The target was a rhodanese domain-containing protein from Chlamydomonadales.

Target sequence: MASDGVVAPELARVKPAEVAERVKANEIVIVDVRDEKEVAEGRIKGSLNVPSSVFKSDDPAALDQVIKGPLSGAKEVVVHCHFCKVRGPTCAQALNNRLKALGAEAGTEVKVLDGGIAAFMEQFKGDGALVELPEAGWNPAAQH

Starting minibinder, 80 residues: QSPEERIEELAREAREVVAELARTAPDPGARRQLRRIGFAIGFPYFSGSQLEVYAERYPEARPEVERLRELEREIRALRQ

Computed backbone of the complex, before any changes:
Amino acid sequence: MASDGVVAPELARVKPAEVAERVKANEIVIVDVRDEKEVAEGRIKGSLNVPSSVFKSDDPAALDQVIKGPLSGAKEVVVHCHFCKVRGPTCAQALNNRLKALGAEAGTEVKVLDGGIAAFMEQFKGDGALVELPEAGWNPAAQH
Amino acid sequence: QSPEERIEELAREAREVVAELARTAPDPGARRQLRRIGFAIGFPYFSGSQLEVYAERYPEARPEVERLRELEREIRALRQ
């Protein structure tokens, strides 16, 4: 068991610096699975907020709409939550499984932001080209 | 007119603006971004962030982006 305690261990993790570079190059789609309050605390600029409930539903209709719409033609999708220990990897796995089921996985690679938005903000919260923050800056609620 | 009917009317107008932008899009990348924006209009999580990124990259679309921002604000207000 090389993956003890790791959710979705088969999916590649991408470091904040690599994501930052590719966001500036407009080369990836970033999917933020956090709730509206969390997104209001700060977000990666241009990210698509698709709440985790879309990925957890027994009926795949909403997820299929996301795949066929905003993710259509994406070569790389990076999924994240706050820490990317559970919510993000779980949603990323659901996305990857659905892409396989639809026969679409060859065109789109699903990855997880290593350390989540918390790690991204630790490094990049000062870069207005990369993040959107309220006037008070990055001050996430303690309970995540 | 109910709030739900008004939201659908605004979303339809927003999708028409997106469709016009897509018809005149300068490259395939612009069309991909606009598809993502157009899909987001149908979700409660539509966001000005995607619009600003588009307008920064394609400044000629700023008038249409500002119209889309107005529509998004009105939809958000009705959902409160």
């Amino acid at each position: 068991m090389a993956s003890d305690g790791v959710v979705a261990p088969e999916l590649a993790r991408v470091k904040p610096a690599e994501v930052a570079e590719r966001v500036k190059a407009n080369e990836i789609v970033i999917v933020d699975v956090r709730d509206e309050k969390e997104v209001a605390e700060g977000r990666i600029k241009g990210s698509l907020n698709v709440p985790s409930s879309v990925f957890k539903s027994d009926d795949p209709a909403a997820l299929d709409q996301v795949i066929k719409g905003p993710l259509s033609g994406a070569k790389e999708v990076v999924v994240h939550c706050h820490f990317c220990k559970v919510r993000g990897p779980t949603c990323a796995q659901a996305l990857n499984n659905r892409l396989k089921a639809l026969g679409a996985e060859a065109g789109t690679e699903v990855k997880v932001l290593d350390g989540g938005i918390a790690a991204f903000m630790e490094q990049f919260k000062g870069d207005g080209a990369l993040v959107e923050l309220p006037e008070a800056g990055w001050n996430p609620a303690a309970q995540h | 007119q109910s709030p739900e009917e008004r939201i659908e009317e605004l979303a339809r107008e927003a999708r028409e603006v997106v469709a016009e932008l897509a018809r005149t899009a300068p490259d395939p990348g612009a069309r991909r971004q606009l598809r993502r924006i157009g899909f987001a209009i149908g979700f409660p999580y539509f966001s000005g962030s995607q619009l600003e990124v588009y307008a920064e990259r394609y400044p000629e679309a700023r008038p249409e982006v500002e119209r889309l921002r107005e529509l998004e604000r009105e939809i958000r207000a009705l959902r409160q």

The site combined a largely nonpolar surface, including target V29, P51 and G69, with polar residues such as target N26, E36, R43, K45 and E132. The binder met it mainly through helices 2 and 3 and the loop between them. All structures and binding outcomes here were predictions, with no experimental measurement behind them. Below, residues belong to the binder unless marked as the target's, and the parent sequence means the best design at that point.

Variant 1 carried F39->A in helix 2, where the phenylalanine had rested on target G69. Introduced into the starting sequence, it produced a gain in predicted binding and was kept. A39 still met target G69, and F43 now reached it too. A methyl group probably let the helix settle more closely against the glycine.

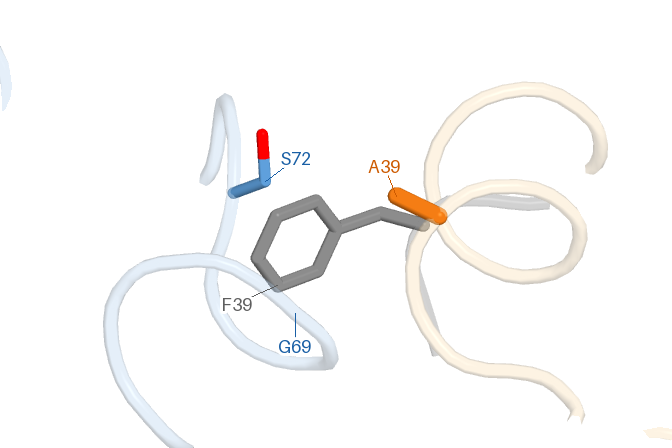
F39->A beside target G69 and S72, with the old side chain gray, the new one orange and target residues blue. Throughout, dashed lines are the polar contacts of just the one model drawn; the text follows the consensus of the predictions, so the two can differ.

Variant 2 was A40->F/R57->A. In helix 2, A40 had touched target P70; in helix 3, R57 had hydrogen-bonded to the target K24 backbone and leaned on target N26. After these substitutions, the binder was predicted to hold more loosely than the parent sequence. F40 reached target L48 and P70, but A57 had no steady partner and Q33 lost its hydrogen bond to target N26. Either added bulk or lost polar contacts could have been responsible.

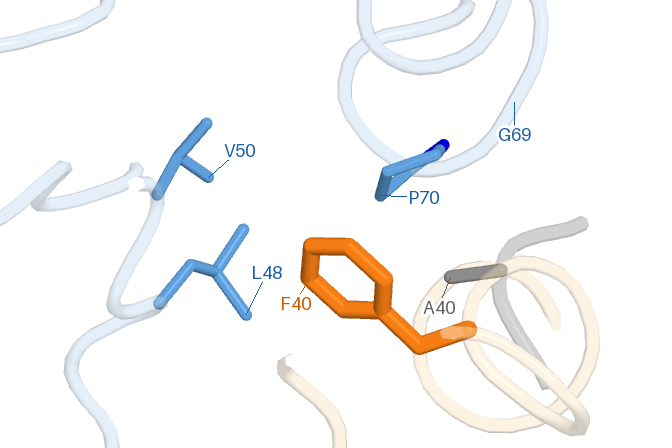
A40->F with target L48, V50, G69 and P70.

Variant 3, Q33->Y/F43->H, changed a helix 2 glutamine hydrogen-bonded to target N26 and a loop phenylalanine lying against target Q65, G69 and P70. When the pair was introduced, modelled binding held steady, and the parent sequence stayed. Y33 rested on target N26, while H43 kept target Q65 and P70. The new rings seemed to be adequate replacements that offered nothing extra.

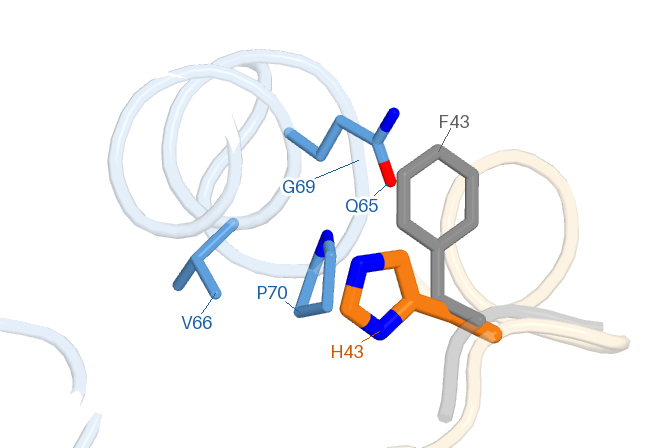
F43->H with target Q65, V66, G69 and P70.

Variant 4, Q33->L/R57->F, replaced the side chains that hydrogen-bonded to target N26 and the target K24 backbone, respectively. The pair produced a loss in predicted binding. Both new residues only grazed those partners, and A40 came off target P70. Nonpolar side chains cannot supply those hydrogen bonds, which probably made them a poor match for this polar edge.

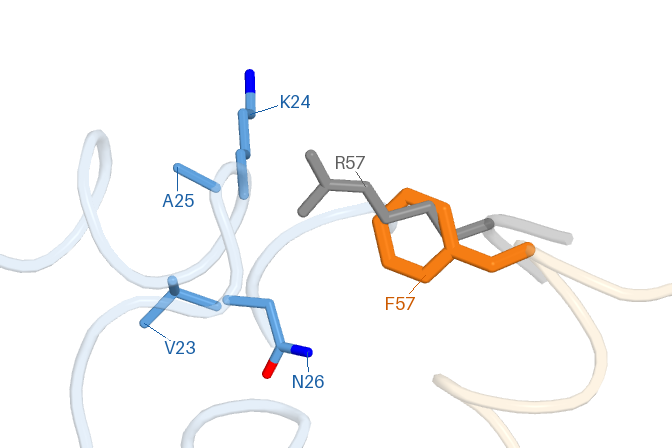
R57->F with target V23, K24, A25 and N26.

Variant 5 was A40->R/F43->N. Both old residues had touched target P70, and F43 also met target Q65 and G69. Afterward, the binder was expected to hold far more loosely than the parent sequence. No reliable bound arrangement emerged, so new contacts could not be read. Two polar groups may have been costly to bury near the proline.

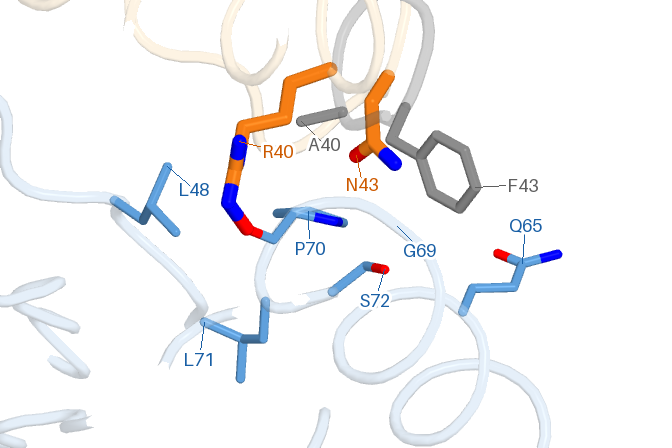
A40->R/F43->N with target L48, Q65, G69, P70, L71 and S72.

Variant 6 carried A40->R alone, replacing the methyl group against target P70. When it was introduced, predicted binding declined sharply, again with the binder's placement uncertain. Arginine was therefore sufficient for a large loss without any change to F43. Its length and charge probably did not suit this close, nonpolar contact.

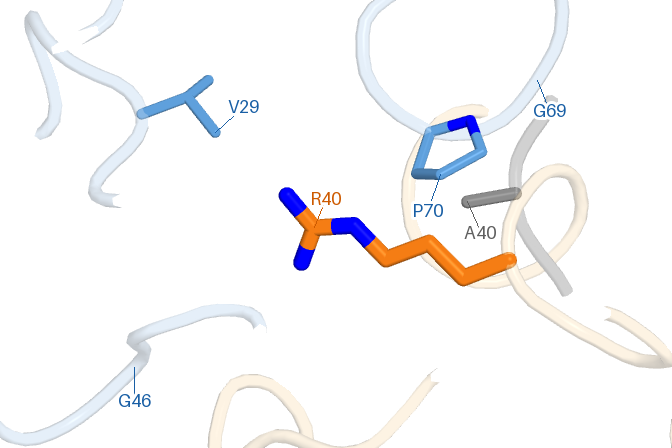
A40->R with target V29, G46, G69 and P70.

Variant 7 was R36->N/Q50->T. R36 in helix 2 had lain against target V29, and Q50 in helix 3 against target G46. The substitutions produced a large loss in computed binding, and the complex could not be modelled with confidence. The shorter side chains may have fallen short of their partners, but their effects could not be separated.

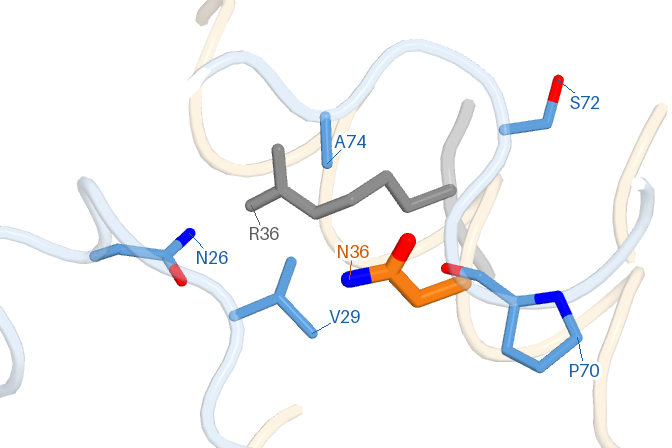
R36->N with target N26, V29, P70, S72 and A74.

Variant 8 was G29->I/F43->H. The backbone of G29, in helix 2, had hydrogen-bonded to target N26, while F43 covered target Q65, G69 and P70. After the change, the modelled binder held about as tightly as the parent sequence, which was retained. I29 leaned on target N26, and H43 met target Q65, V66 and P70. New packing may have roughly offset the lost hydrogen bond.

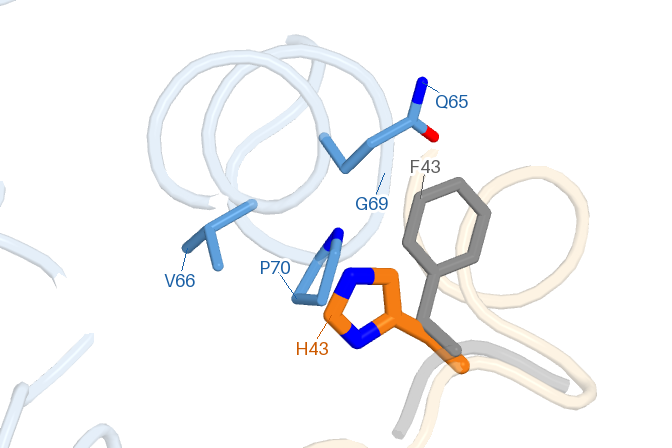
F43->H with target Q65, V66, G69 and P70.

Variant 9, T24->Q/L71->Y, altered positions in helices 1 and 4 that had no persistent contact with the target. When both were introduced, predicted binding improved, and this became the parent sequence. Neither new residue engaged the target steadily, so the contacts did not explain the gain. An effect on the binder's own fold was possible.

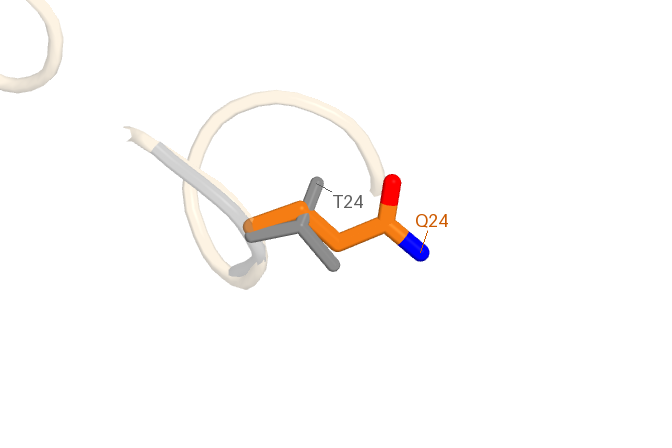
T24->Q, with no target residue near enough to be drawn.

Variant 10 was Y45->T/S47->Y, both in the loop. Y45 had rested on target P51 and V54, and S47 had hydrogen-bonded to target R43. Introduced into the parent sequence, the pair produced a large loss in predicted binding. T45 touched only target V50, and Y47 found no lasting partner. Threonine probably covered too little of the nonpolar patch, although losing the serine's bond could also have mattered.

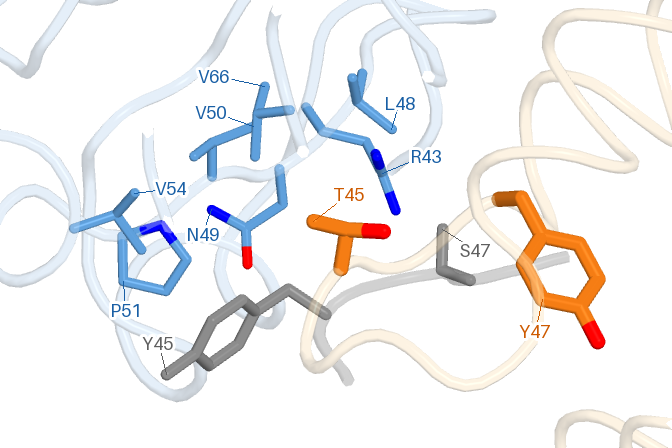
Y45->T/S47->Y with target R43, L48, N49, V50, P51, V54 and V66.

Variant 11 was G29->L/F43->Y. In the current parent sequence, G29 made no steady contact and F43 touched target V66. After these substitutions, the binder was predicted to hold more tightly, and both were carried forward. L29 met target N26, and Y43 met target Q65. Y45 shifted from target P51 toward target L48 and P70, and Q50 gained a hydrogen bond to the target G46 backbone, while S47 lost its bond to target R43. Leucine may have steadied the helix and added surface, and tyrosine may have suited the polar glutamine, but neither was tested alone.

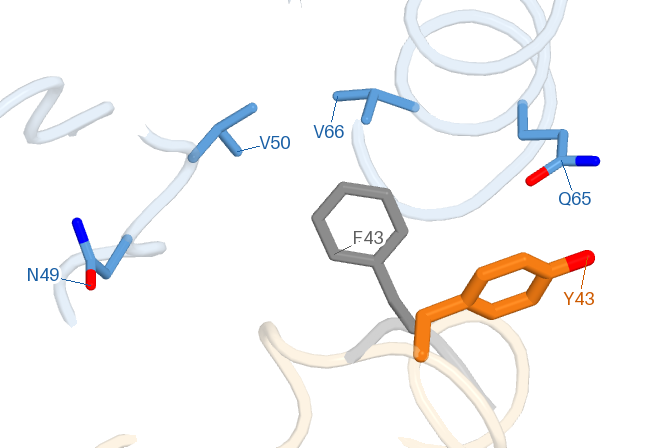
F43->Y with target N49, V50, Q65 and V66.

Variant 12 was Y45->F/V53->T. Y45 had contacted target L48, V66 and P70, and V53 in helix 3 had lain along target K45. When the pair was introduced, computed binding declined steeply, leaving no trustworthy bound structure. One substitution removed a hydroxyl and the other put a hydroxyl in place of a methyl group. Either could have been costly despite the similar shapes.

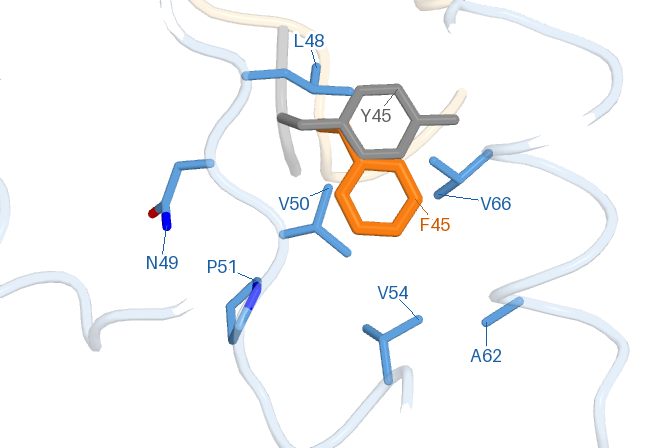
Y45->F with target L48, N49, V50, P51, V54, A62 and V66.

Variant 13 was L29->R/R36->F. L29 had touched target N26, while R36 lay on target V29 and P70 and hydrogen-bonded to that proline's backbone. The pair produced a large loss in predicted binding. R29 bonded to the backbone of target K24 and A25. F36 kept the nonpolar contacts without the hydrogen bond, and A39 left target G69 and P70. Helix 2 may have been seated less well, outweighing the new bonds.

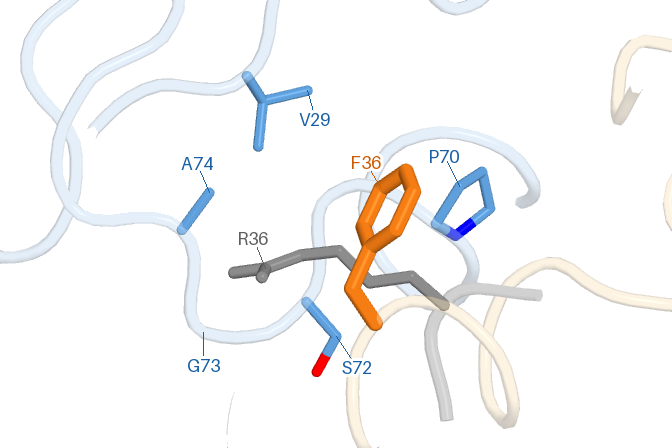
R36->F with target V29, P70, S72, G73 and A74.

Variant 14, R76->K, changed the helix 4 residue that formed a salt bridge with target E36. Afterward, the binder was expected to hold more loosely than the parent sequence. K76 scarcely reached the glutamate, and R36 lost its bond to the target P70 backbone. Since the charge was unchanged, arginine's reach and broad hydrogen-bonding group probably made the difference.

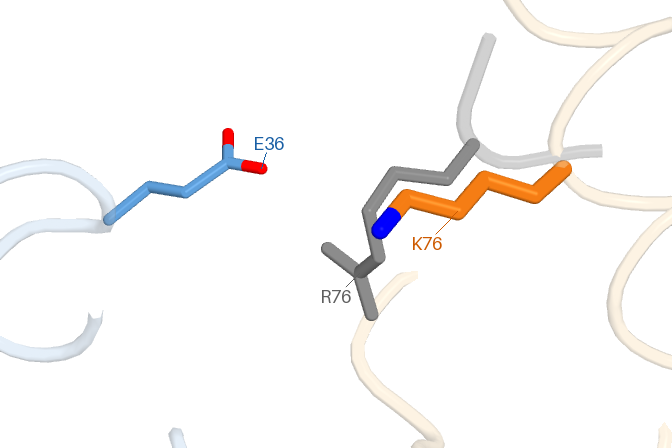
R76->K with target E36.

Variant 15 was A39->G/Y43->H. A39 had sat against target G69 and P70, and Y43 against target Q65. When these were introduced, predicted binding fell sharply. Both new residues only brushed their partners, and Y45 moved off target L48 and P70. Histidine had been tolerated at position 43 in earlier pairs, which cast suspicion on glycine, with its missing methyl group and flexible backbone. Here, however, histidine replaced tyrosine, so the cause remained open.

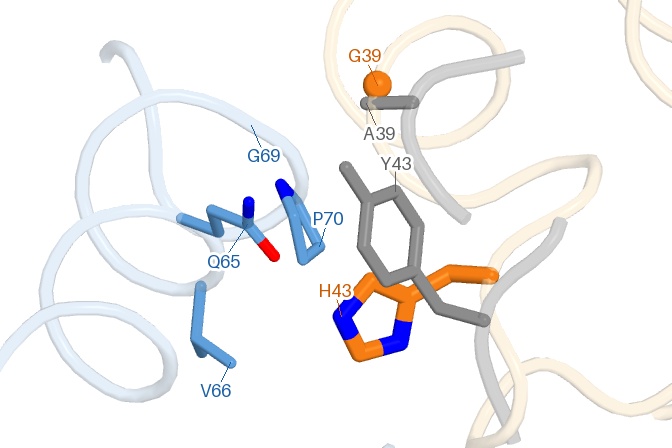
A39->G/Y43->H with target Q65, V66, G69 and P70.

Variant 16, V53->A/R76->H, altered the valine against target K45 and the arginine paired with target E36. Together they produced a large loss in modelled binding. A53 still touched the lysine, but H76 had no steady contact, and R36 came away from target P70. The missing salt bridge was a plausible cause, consistent with R76->K, though the smaller alanine may have contributed.

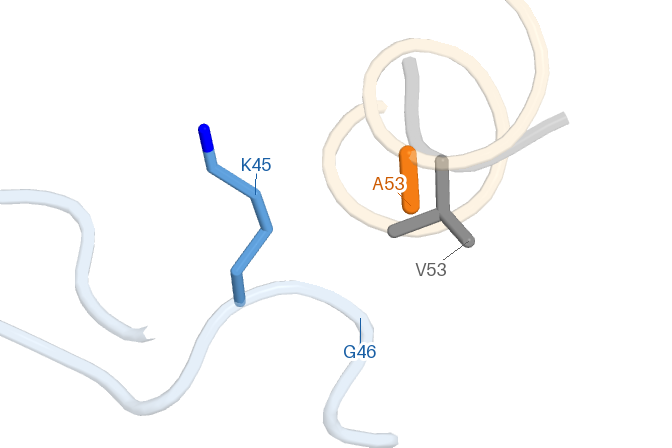
V53->A with target K45 and G46.

Variant 17 was R32->S/I75->M, in helices 2 and 4, where neither old residue had engaged the target steadily. After the change, the binder was predicted to hold more tightly, and it became the parent sequence. S32 hydrogen-bonded to target N26 in place of Q33, while M75 had no steady target partner. A40 gained contact with target P70 as R36 lost it, and Y43 extended to target K68 and G69. The small serine may have let helix 2 sit more favorably, but an indirect contribution from methionine could not be excluded.

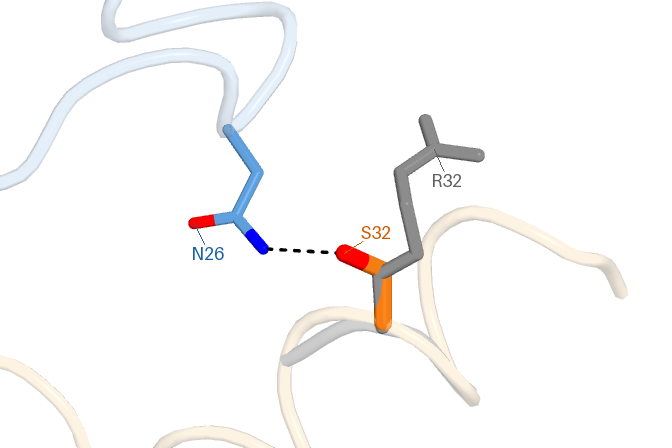
R32->S with target N26.

Variant 18, Y45->R, replaced the loop tyrosine lying across target V50, P51, V54 and V66. When it was introduced, predicted binding declined sharply. R45 formed a salt bridge with target E36 but kept only target P51 from the old patch, and Y43 lost target Q65, K68 and G69. The new charge pair apparently could not make up for the ring's broad nonpolar contact.

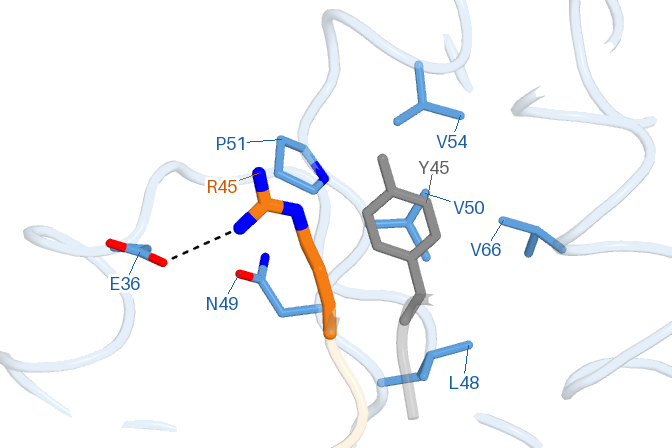
Y45->R with target E36, L48, N49, V50, P51, V54 and V66.

The best design overall was variant 17, which carried T24->Q/G29->L/R32->S/F39->A/F43->Y/L71->Y/I75->M. Its predicted binding was far better than that of the starting sequence, and its interface was modelled with confidence.

Final sequence: QSPEERIEELAREAREVVAELARQAPDPLARSQLRRIGAAIGYPYFSGSQLEVYAERYPEARPEVERLREYEREMRALRQ

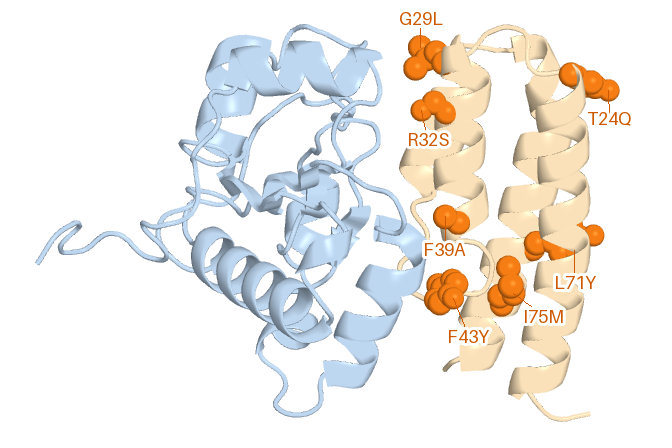
The whole final complex, with the target pale blue, the binder pale orange and side chains that differ from the start as orange spheres.

Taken together, the predictions favored alanines at positions 39 and 40, where helix 2 passed target G69 and P70, followed by aromatic residues in the loop. Y43 lay along target Q65, K68 and G69, and Y45 covered the nonpolar patch of target V50, P51, V54 and V66. Near target A25 and N26, they favored leucine at position 29 alongside the hydrogen-bonding side chains S32, Q33 and R57, with the long R36 against target V29, although that evidence came from paired substitutions. In helix 3, the best design kept S49 and Q50 bonded to the target G46 backbone, S49 also bonded to target E132, and V53 and E56 meeting target K45 through packing and a salt bridge; S49 and E56 were never varied. Arginine was preferred at position 76, even though its salt bridge to target E36 did not appear in every model, including the final one.

The clearest things to avoid, each seen in a single substitution, were a bulky ring at position 39, arginine at 40 or 45, and lysine at 76. Pairs that put glycine at 39, or replaced R36, Y45, V53 or R57, were also predicted to weaken binding.